User: A lone loop cysteine sits in an otherwise helical site on the NIF system FeS cluster assembly NifU C-terminal domain-containing protein. How does this minibinder meet that surface?

Target: MQDKVKENGAEQEKVKDVLDKVRPYLVRDGGNVELIGVEGGTVKVKLVGACAGCPMSKLTLKNGIERILKQEIPEVKEVVAV

Starting binder: SARRAMILRDARIQFNIEGAFKEPGEYDDEADDRMIDEILRDIRDNYGDDASEEIREVKRLLYRIKRARQ

The predicted pose of the binder on its target:
């Protein structure tokens, strides 16, 4: 069985890499995304700037990021926007 | 309106980030259609019947992007 601490560290690095490819699309429209943490297959992100102003926009963009993370990183179970 | 602009922006971002993870020639016509349908359904679910004009505009936008990248 893999150590949870080691798994989270490696998973966090993979998540950072995916978010870096997503970020230009957010920045183009005045937004950004910050990685808060990765725990047990749950990725916590913070949408900032233009992406943070409306609850519907936050949900919509979080769902898009979640789809990509699950596609690229099978260990990801869900994404939560804080 | 600000709502209309936000809906179009968010839909564009959703569809474009999917494309960023594919090589030219890897776009799947059926998968893109399913993604567009999902985005449109989410708009309808979130904003209701009053968003029919925005839904039409998003549909035109996303199919234009789909055709351009395939």
């Amino acid at each position: 069985m893999q150590d949870k601490v080691k798994e989270n560290g490696a998973e966090q690095e993979k998540v950072k890499d995916v978010l870096d490819k997503v970020r230009p699309y957010l920045v183009r429209d005045g937004g950004n995304v910050e990685l808060i943490g990765v725990e047990g297959g749950t990725v916590k992100v913070k949408l900032v700037g233009a992406c943070a102003g409306c609850p519907m926009s936050k949900l919509t963009l979080k769902n898009g990021i979640e789809r990509i993370l699950k596609q690229e990183i099978p260990e990801v179970k869900e994404v939560v926007a804080v | 309106s600000a709502r209309r602009a936000m809906i179009l922006r968010d839909a564009r971002i959703q569809f474009n980030i999917e494309g960023a993870f594919k090589e030219p020639g890897e776009y799947d016509d059926e998968a893109d259609d399913r993604m567009i349908d999902e985005i449109l359904r989410d708009i309808r679910d979130n904003y209701g019947d009053d968003a029919s004009e925005e839904i039409r505009e998003v549909k035109r936008l996303l199919y234009r992007i789909k055709r351009a990248r395939q």

Expert: All structures and binding effects here come from computer prediction, not laboratory measurement. On binder helix 1, M6 rests against that cysteine, C54, while R9, D10 and R12 engage target S57 and D29. Binder I13, I17 and F21 cover a hydrophobic stretch including target V22, L26, L61 and I68. Helix 2 reaches target M56 and R67.

User: What does N16E do in helix 1?

Expert: It is predicted to boost binding and becomes the running best. Glutamate keeps asparagine's packing against target Y25 and adds a salt bridge to target R28, so charge pairing is the likely benefit.

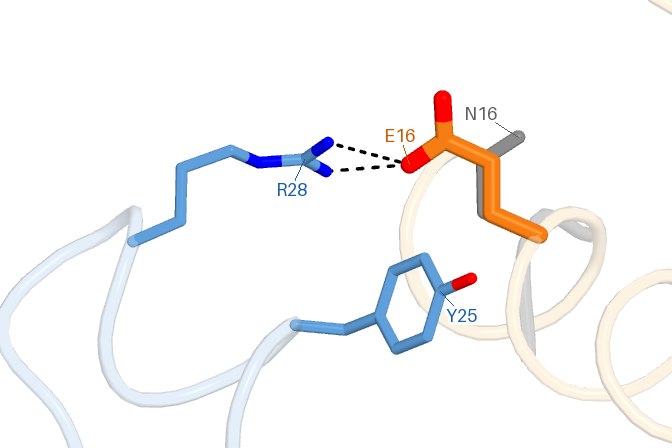
N16E beside target Y25 and R28, with the old side chain gray, the new one orange and target residues blue. In every panel, a dashed line is a polar contact in that particular model; the text follows the consensus of the predictions, so the two can differ.

User: And E18N, on the same helix?

Expert: This variant scores below the running best. Glutamate grazes target G64, R67, I68 and Q71, and the shorter asparagine only R67 and I68. Binder R9 and D10 also lose hydrogen bonds to target S57, which may matter more.

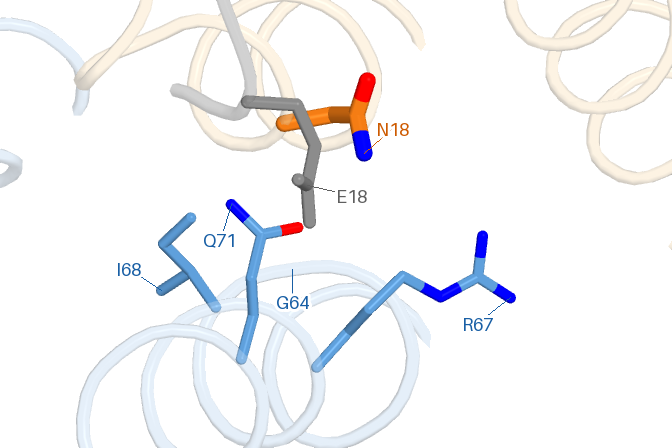
E18N near target G64, R67, I68 and Q71.

User: What about E16L?

Expert: Predicted binding is reduced, so E16 stays. Leucine still lies against target Y25 but cannot pair with R28, suggesting that hydrophobic contact does not replace the charge.

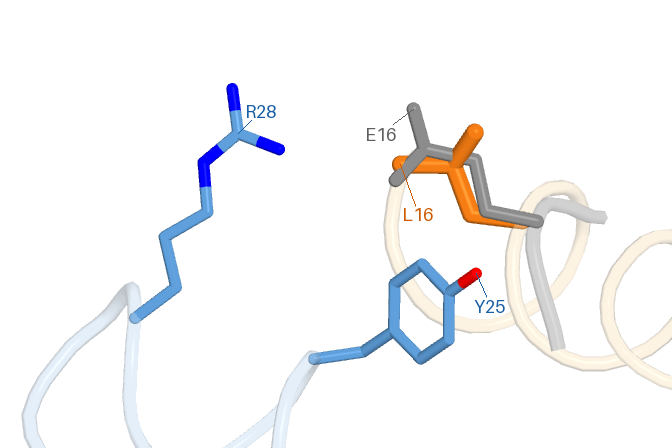
E16L with target Y25 and R28.

User: How does R12N+E16Y fare?

Expert: The modelled interface deteriorates sharply. Tyrosine keeps contact with target Y25, but helix 1 gives up its salt bridges to target R28 and D29, which the new asparagine only brushes. Either swap or both could be responsible.

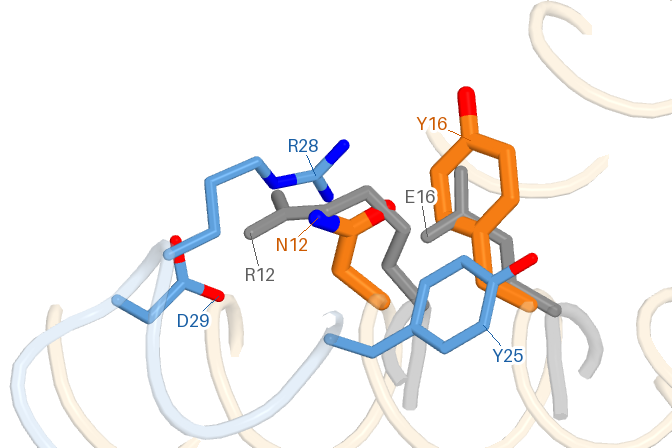
R12N+E16Y with target Y25, R28 and D29.

User: What happens with P24D, in the loop after helix 1?

Expert: It is expected to be a weaker binder and is dropped. Neither residue holds a contact with the target. Binder A20 gains a backbone hydrogen bond to target K21, so the contacts leave the decline unexplained.

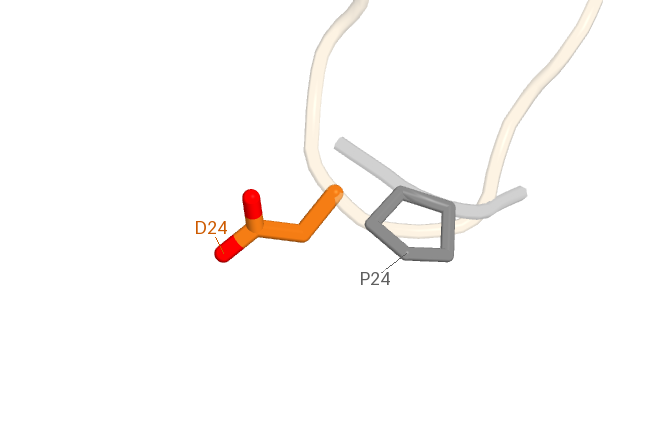
P24D, with no target residue near enough to draw.

User: And N46V, in helix 2?

Expert: Predicted binding is improved, and the swap joins N16E in the running best. Asparagine touches target M56 and L59 and hydrogen-bonds to T60, whereas valine packs against all of them. A nonpolar side chain plausibly suits this largely greasy patch. Binder D42 also trades a salt bridge with target R67 for a hydrogen bond to N63.

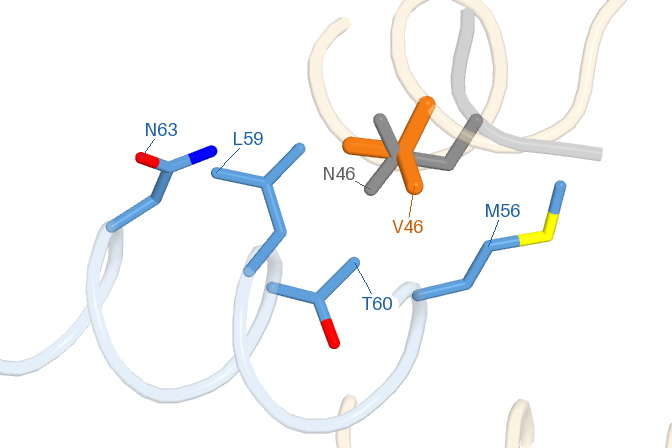
N46V among target M56, L59, T60 and N63.

User: What comes of E18Y+L40A?

Expert: The pair scores above the running best, and both swaps are carried forward. Binder E18, which in this background hydrogen-bonds to target Q71, becomes a tyrosine that just skims target I68. Position 40, in helix 2, has no lasting target contact either way. The contacts do not explain the gain, and neither swap can be credited alone.

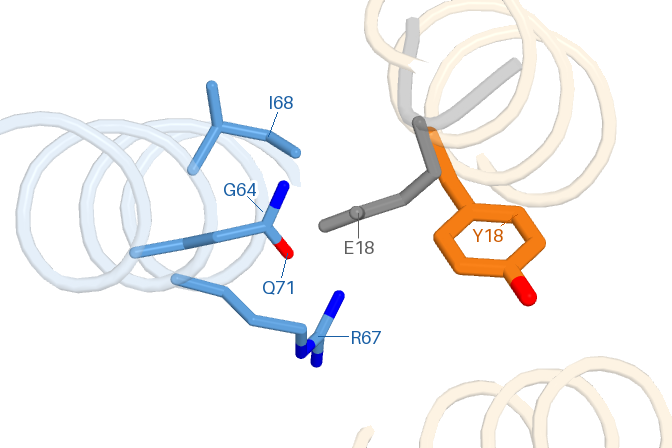
E18Y near target G64, R67, I68 and Q71.

User: How does P24D do in this background?

Expert: Predicted binding is essentially unchanged, and proline stays. The loop position remains clear of the target, so its earlier penalty may depend on context or reflect variation between predictions.

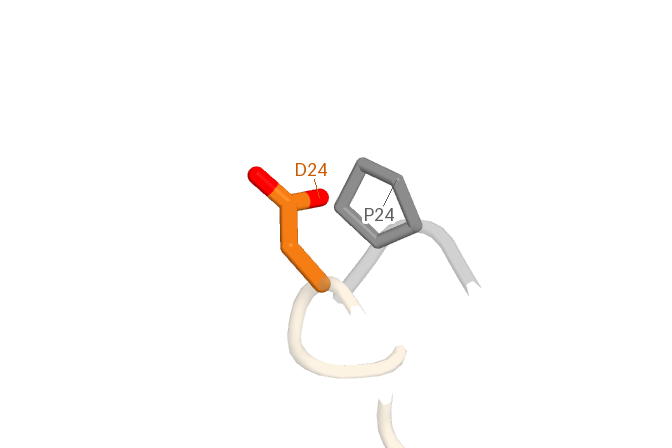
P24D, without any target residue in drawing range.

User: And G19L, in helix 1?

Expert: It scores about level with the running best and is not kept. Neither glycine nor leucine engages the target, so the added bulk apparently finds nothing there to cover.

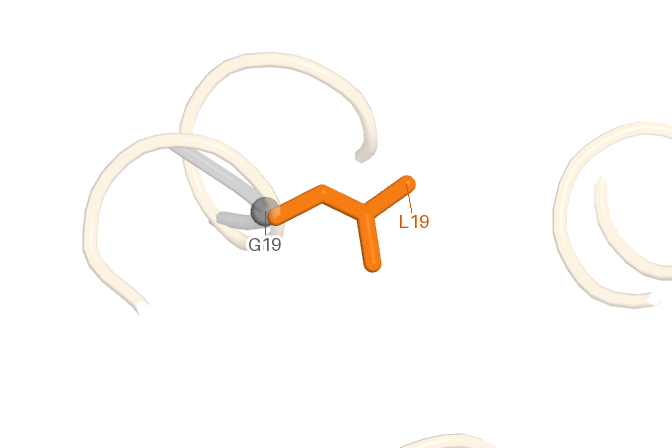
G19L, with no target residue close enough to show.

User: What does D10F do on that helix?

Expert: It is predicted to diminish binding greatly. Aspartate hydrogen-bonds to target S57 and T60 and touches L61. Phenylalanine lies against target C51, S57 and L61 but cannot make those bonds, and binder R12 loses its salt bridge to target D29. The spot seems to need a small polar group.

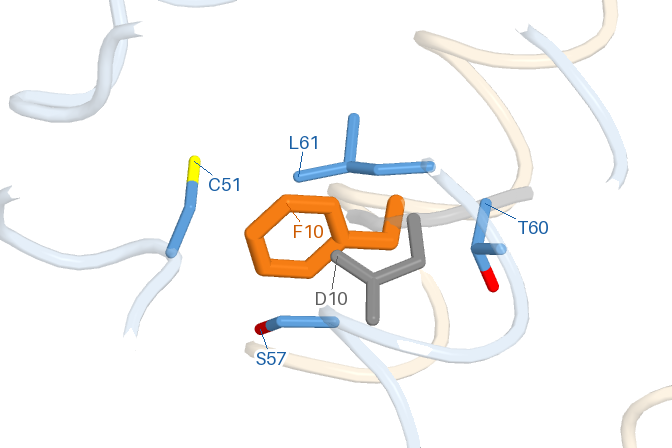
D10F among target C51, S57, T60 and L61.

User: What about E16I+V46E?

Expert: This variant is expected to be a much weaker binder. Isoleucine retains target Y25 but forfeits the R28 salt bridge, while glutamate brings a charge against target M56 and L59 and loses T60. Both are plausible costs, though their shares are unknown.

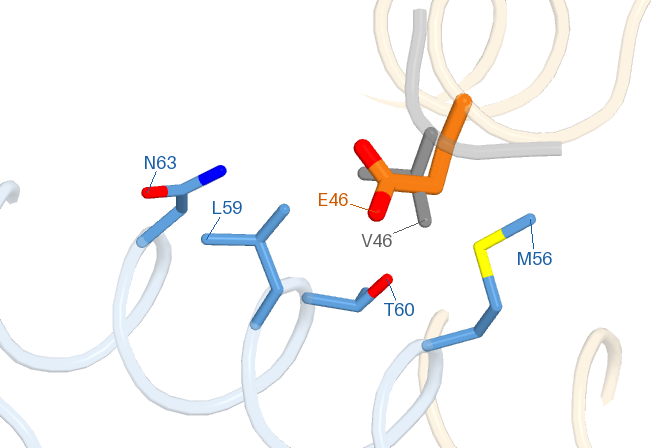
V46E beside target M56, L59, T60 and N63.

User: And R9Y, in helix 1?

Expert: Predicted binding is strongly reduced. Arginine lies along target D29 and hydrogen-bonds to S57 and the A50 backbone. Tyrosine touches target D29 and C51 without those bonds, suggesting that arginine's reach and hydrogen-bond donors matter.

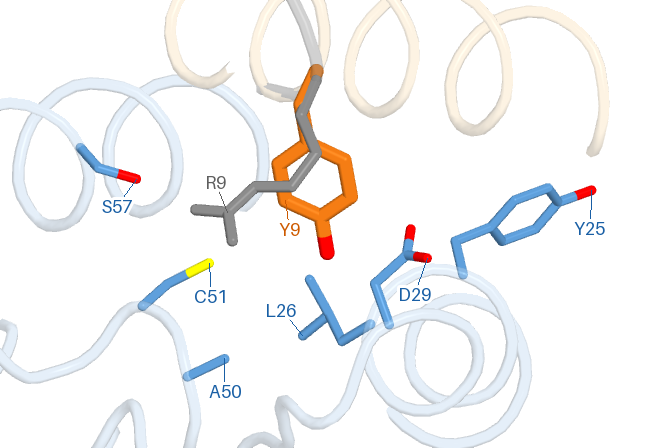
R9Y with target D29, A50, C51 and S57 among the residues drawn.

User: How does Q14T turn out?

Expert: It scores far below the running best. From helix 1, glutamine crosses target G64 and hydrogen-bonds to R67. Threonine, probably too short for this, settles on target T60, and binder I17 loses contact with target I68.

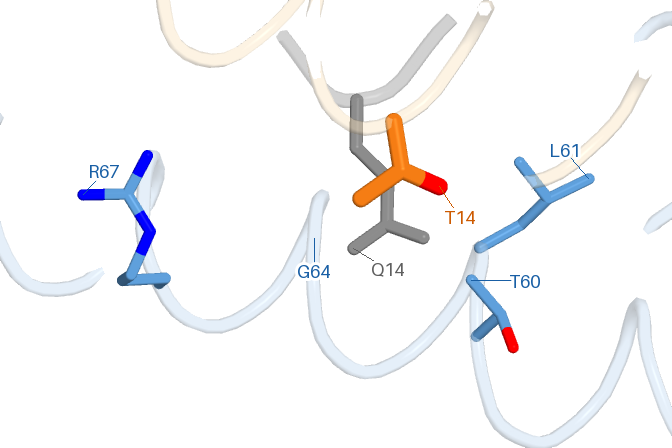
Q14T near target T60, L61, G64 and R67.

User: What about I43N, in helix 2?

Expert: The modelled interface deteriorates markedly. Isoleucine only grazes target T60, and asparagine packs against target L59, yet binder M6, R9 and D10 lose contacts with target C54, S57 and L61, respectively. Isoleucine may help hold the binder's helices in position.

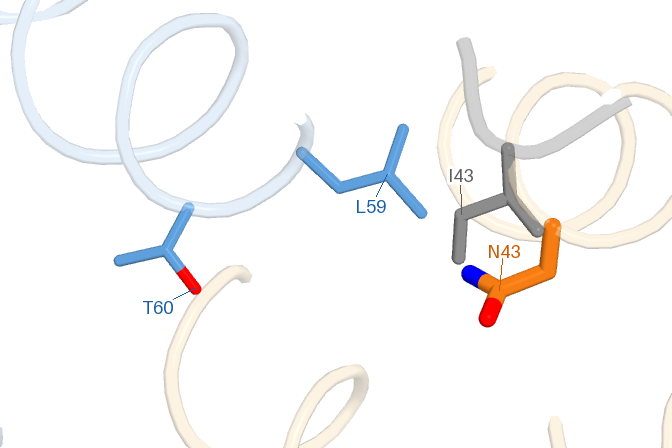
I43N beside target L59 and T60.

User: And D50E+Y63R?

Expert: Predicted binding stays about the same, so the running best stands. These binder positions, in a loop and helix 3, make no persistent target contact before or after.

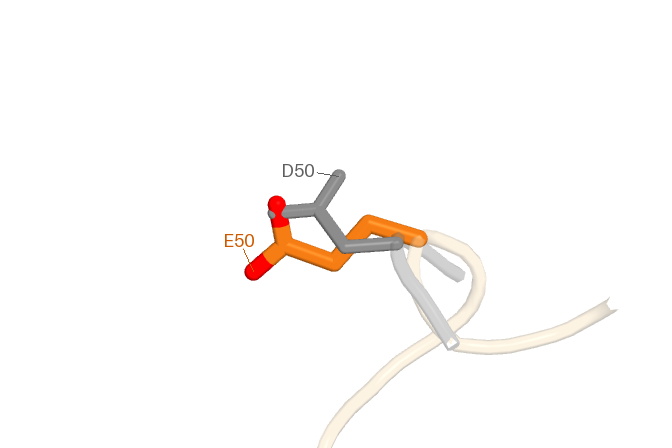
D50E, with no target residue near enough to appear.

User: What do the loop swaps D28N+A51V do?

Expert: The variant scores roughly even with the running best and is set aside. Neither position engages the target, which fits the lack of effect.

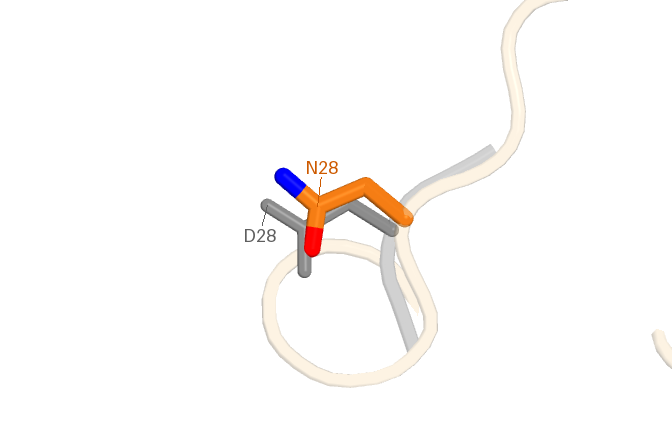
D28N, too far from the target for any of its residues to be drawn.

User: How about R9F?

Expert: It is predicted to diminish binding severely. Phenylalanine touches target D29 and M56 but loses arginine's hydrogen bonds to A50 and S57. As with tyrosine, ring packing appears a poor substitute.

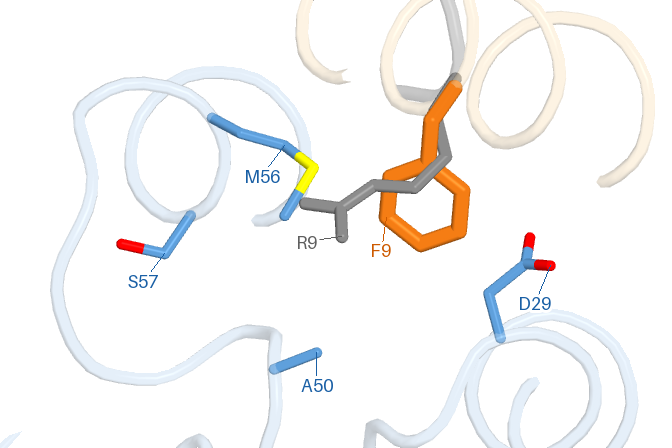
R9F among target D29, A50, M56 and S57.

User: What happens with D10L+E16K?

Expert: A far weaker binder is expected. Leucine exchanges the hydrogen bonds to target S57 and T60 for contact with M56. Lysine hardly reaches target Y25 and replaces target R28's salt-bridge partner with a like charge. Both changes may contribute.

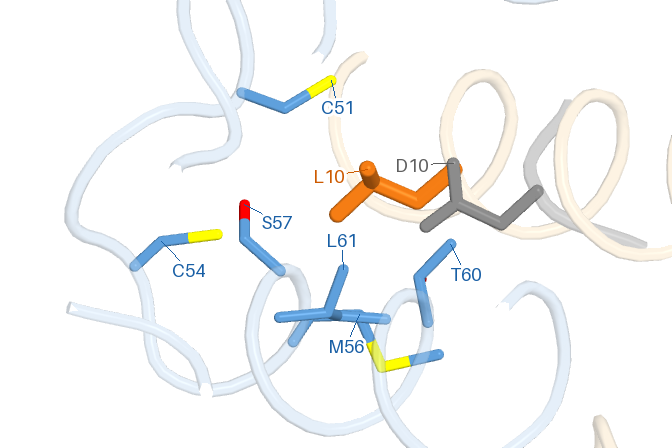
D10L with target M56, S57, T60 and L61 among the residues drawn.

User: And D10Y+E26G?

Expert: Predicted binding is greatly reduced. Tyrosine lies against target M56, L59 and T60 and hydrogen-bonds to N63, but aspartate's bonds vanish, as does the one from binder R9 to target S57. Binder loop position 26 stays clear of the target. The D10F result points toward the tyrosine, though E26G cannot be excluded.

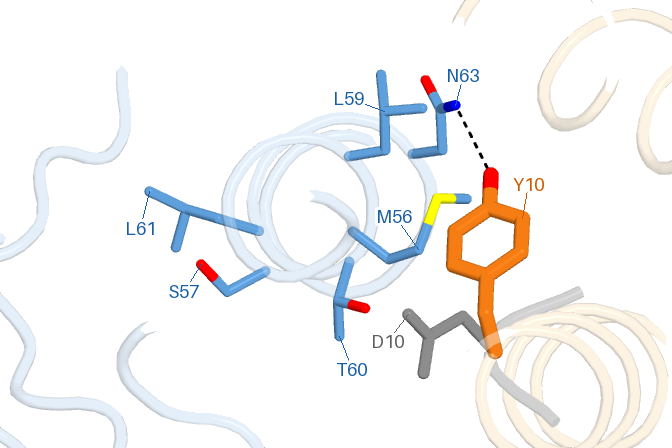
D10Y among target M56, S57, L59, T60, L61 and N63.

User: Which design is best overall?

Expert: The one carrying N16E+E18Y+L40A+N46V. It is expected to be a much stronger binder than the start, and its interface is modelled with confidence.

Final binder: SARRAMILRDARIQFEIYGAFKEPGEYDDEADDRMIDEIARDIRDVYGDDASEEIREVKRLLYRIKRARQ

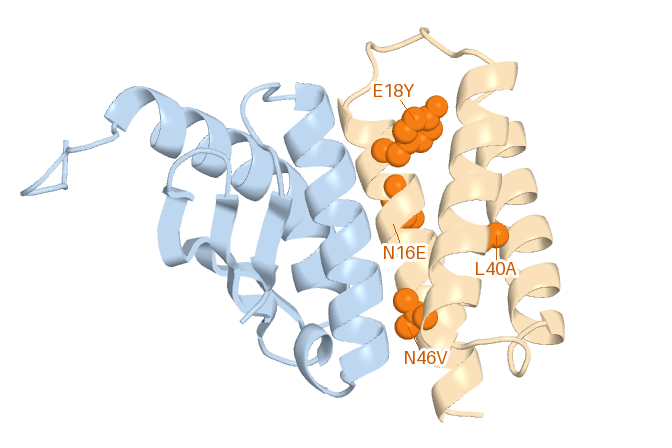
The final complex, with the target pale blue, the binder pale orange and side chains that differ from the start as orange spheres.

User: What does this target want from a binder?

Expert: The predictions favor specific polar partners along binder helix 1: arginine at 9 for target A50 and S57, aspartate at 10 for S57 and T60, glutamine at 14 for R67, and glutamate at 16 for R28. Arginine at 12 pairs with target D29, though its contribution is not isolated. Binder I13, I17 and F21 cover the hydrophobic stretch, but no variant tests them.

On helix 2, the predictions favor valine at 46 against target M56, L59 and T60, and isoleucine over asparagine at 43, while binder E38 and D42 pair with target R67 in the final model. Binder Y18 and A40 are supported only together. The predictions argue against aromatic rings at 9 or 10, threonine at 14, asparagine at 18 and losing the negative charge at 16, and they show no gain from the loop swaps tried.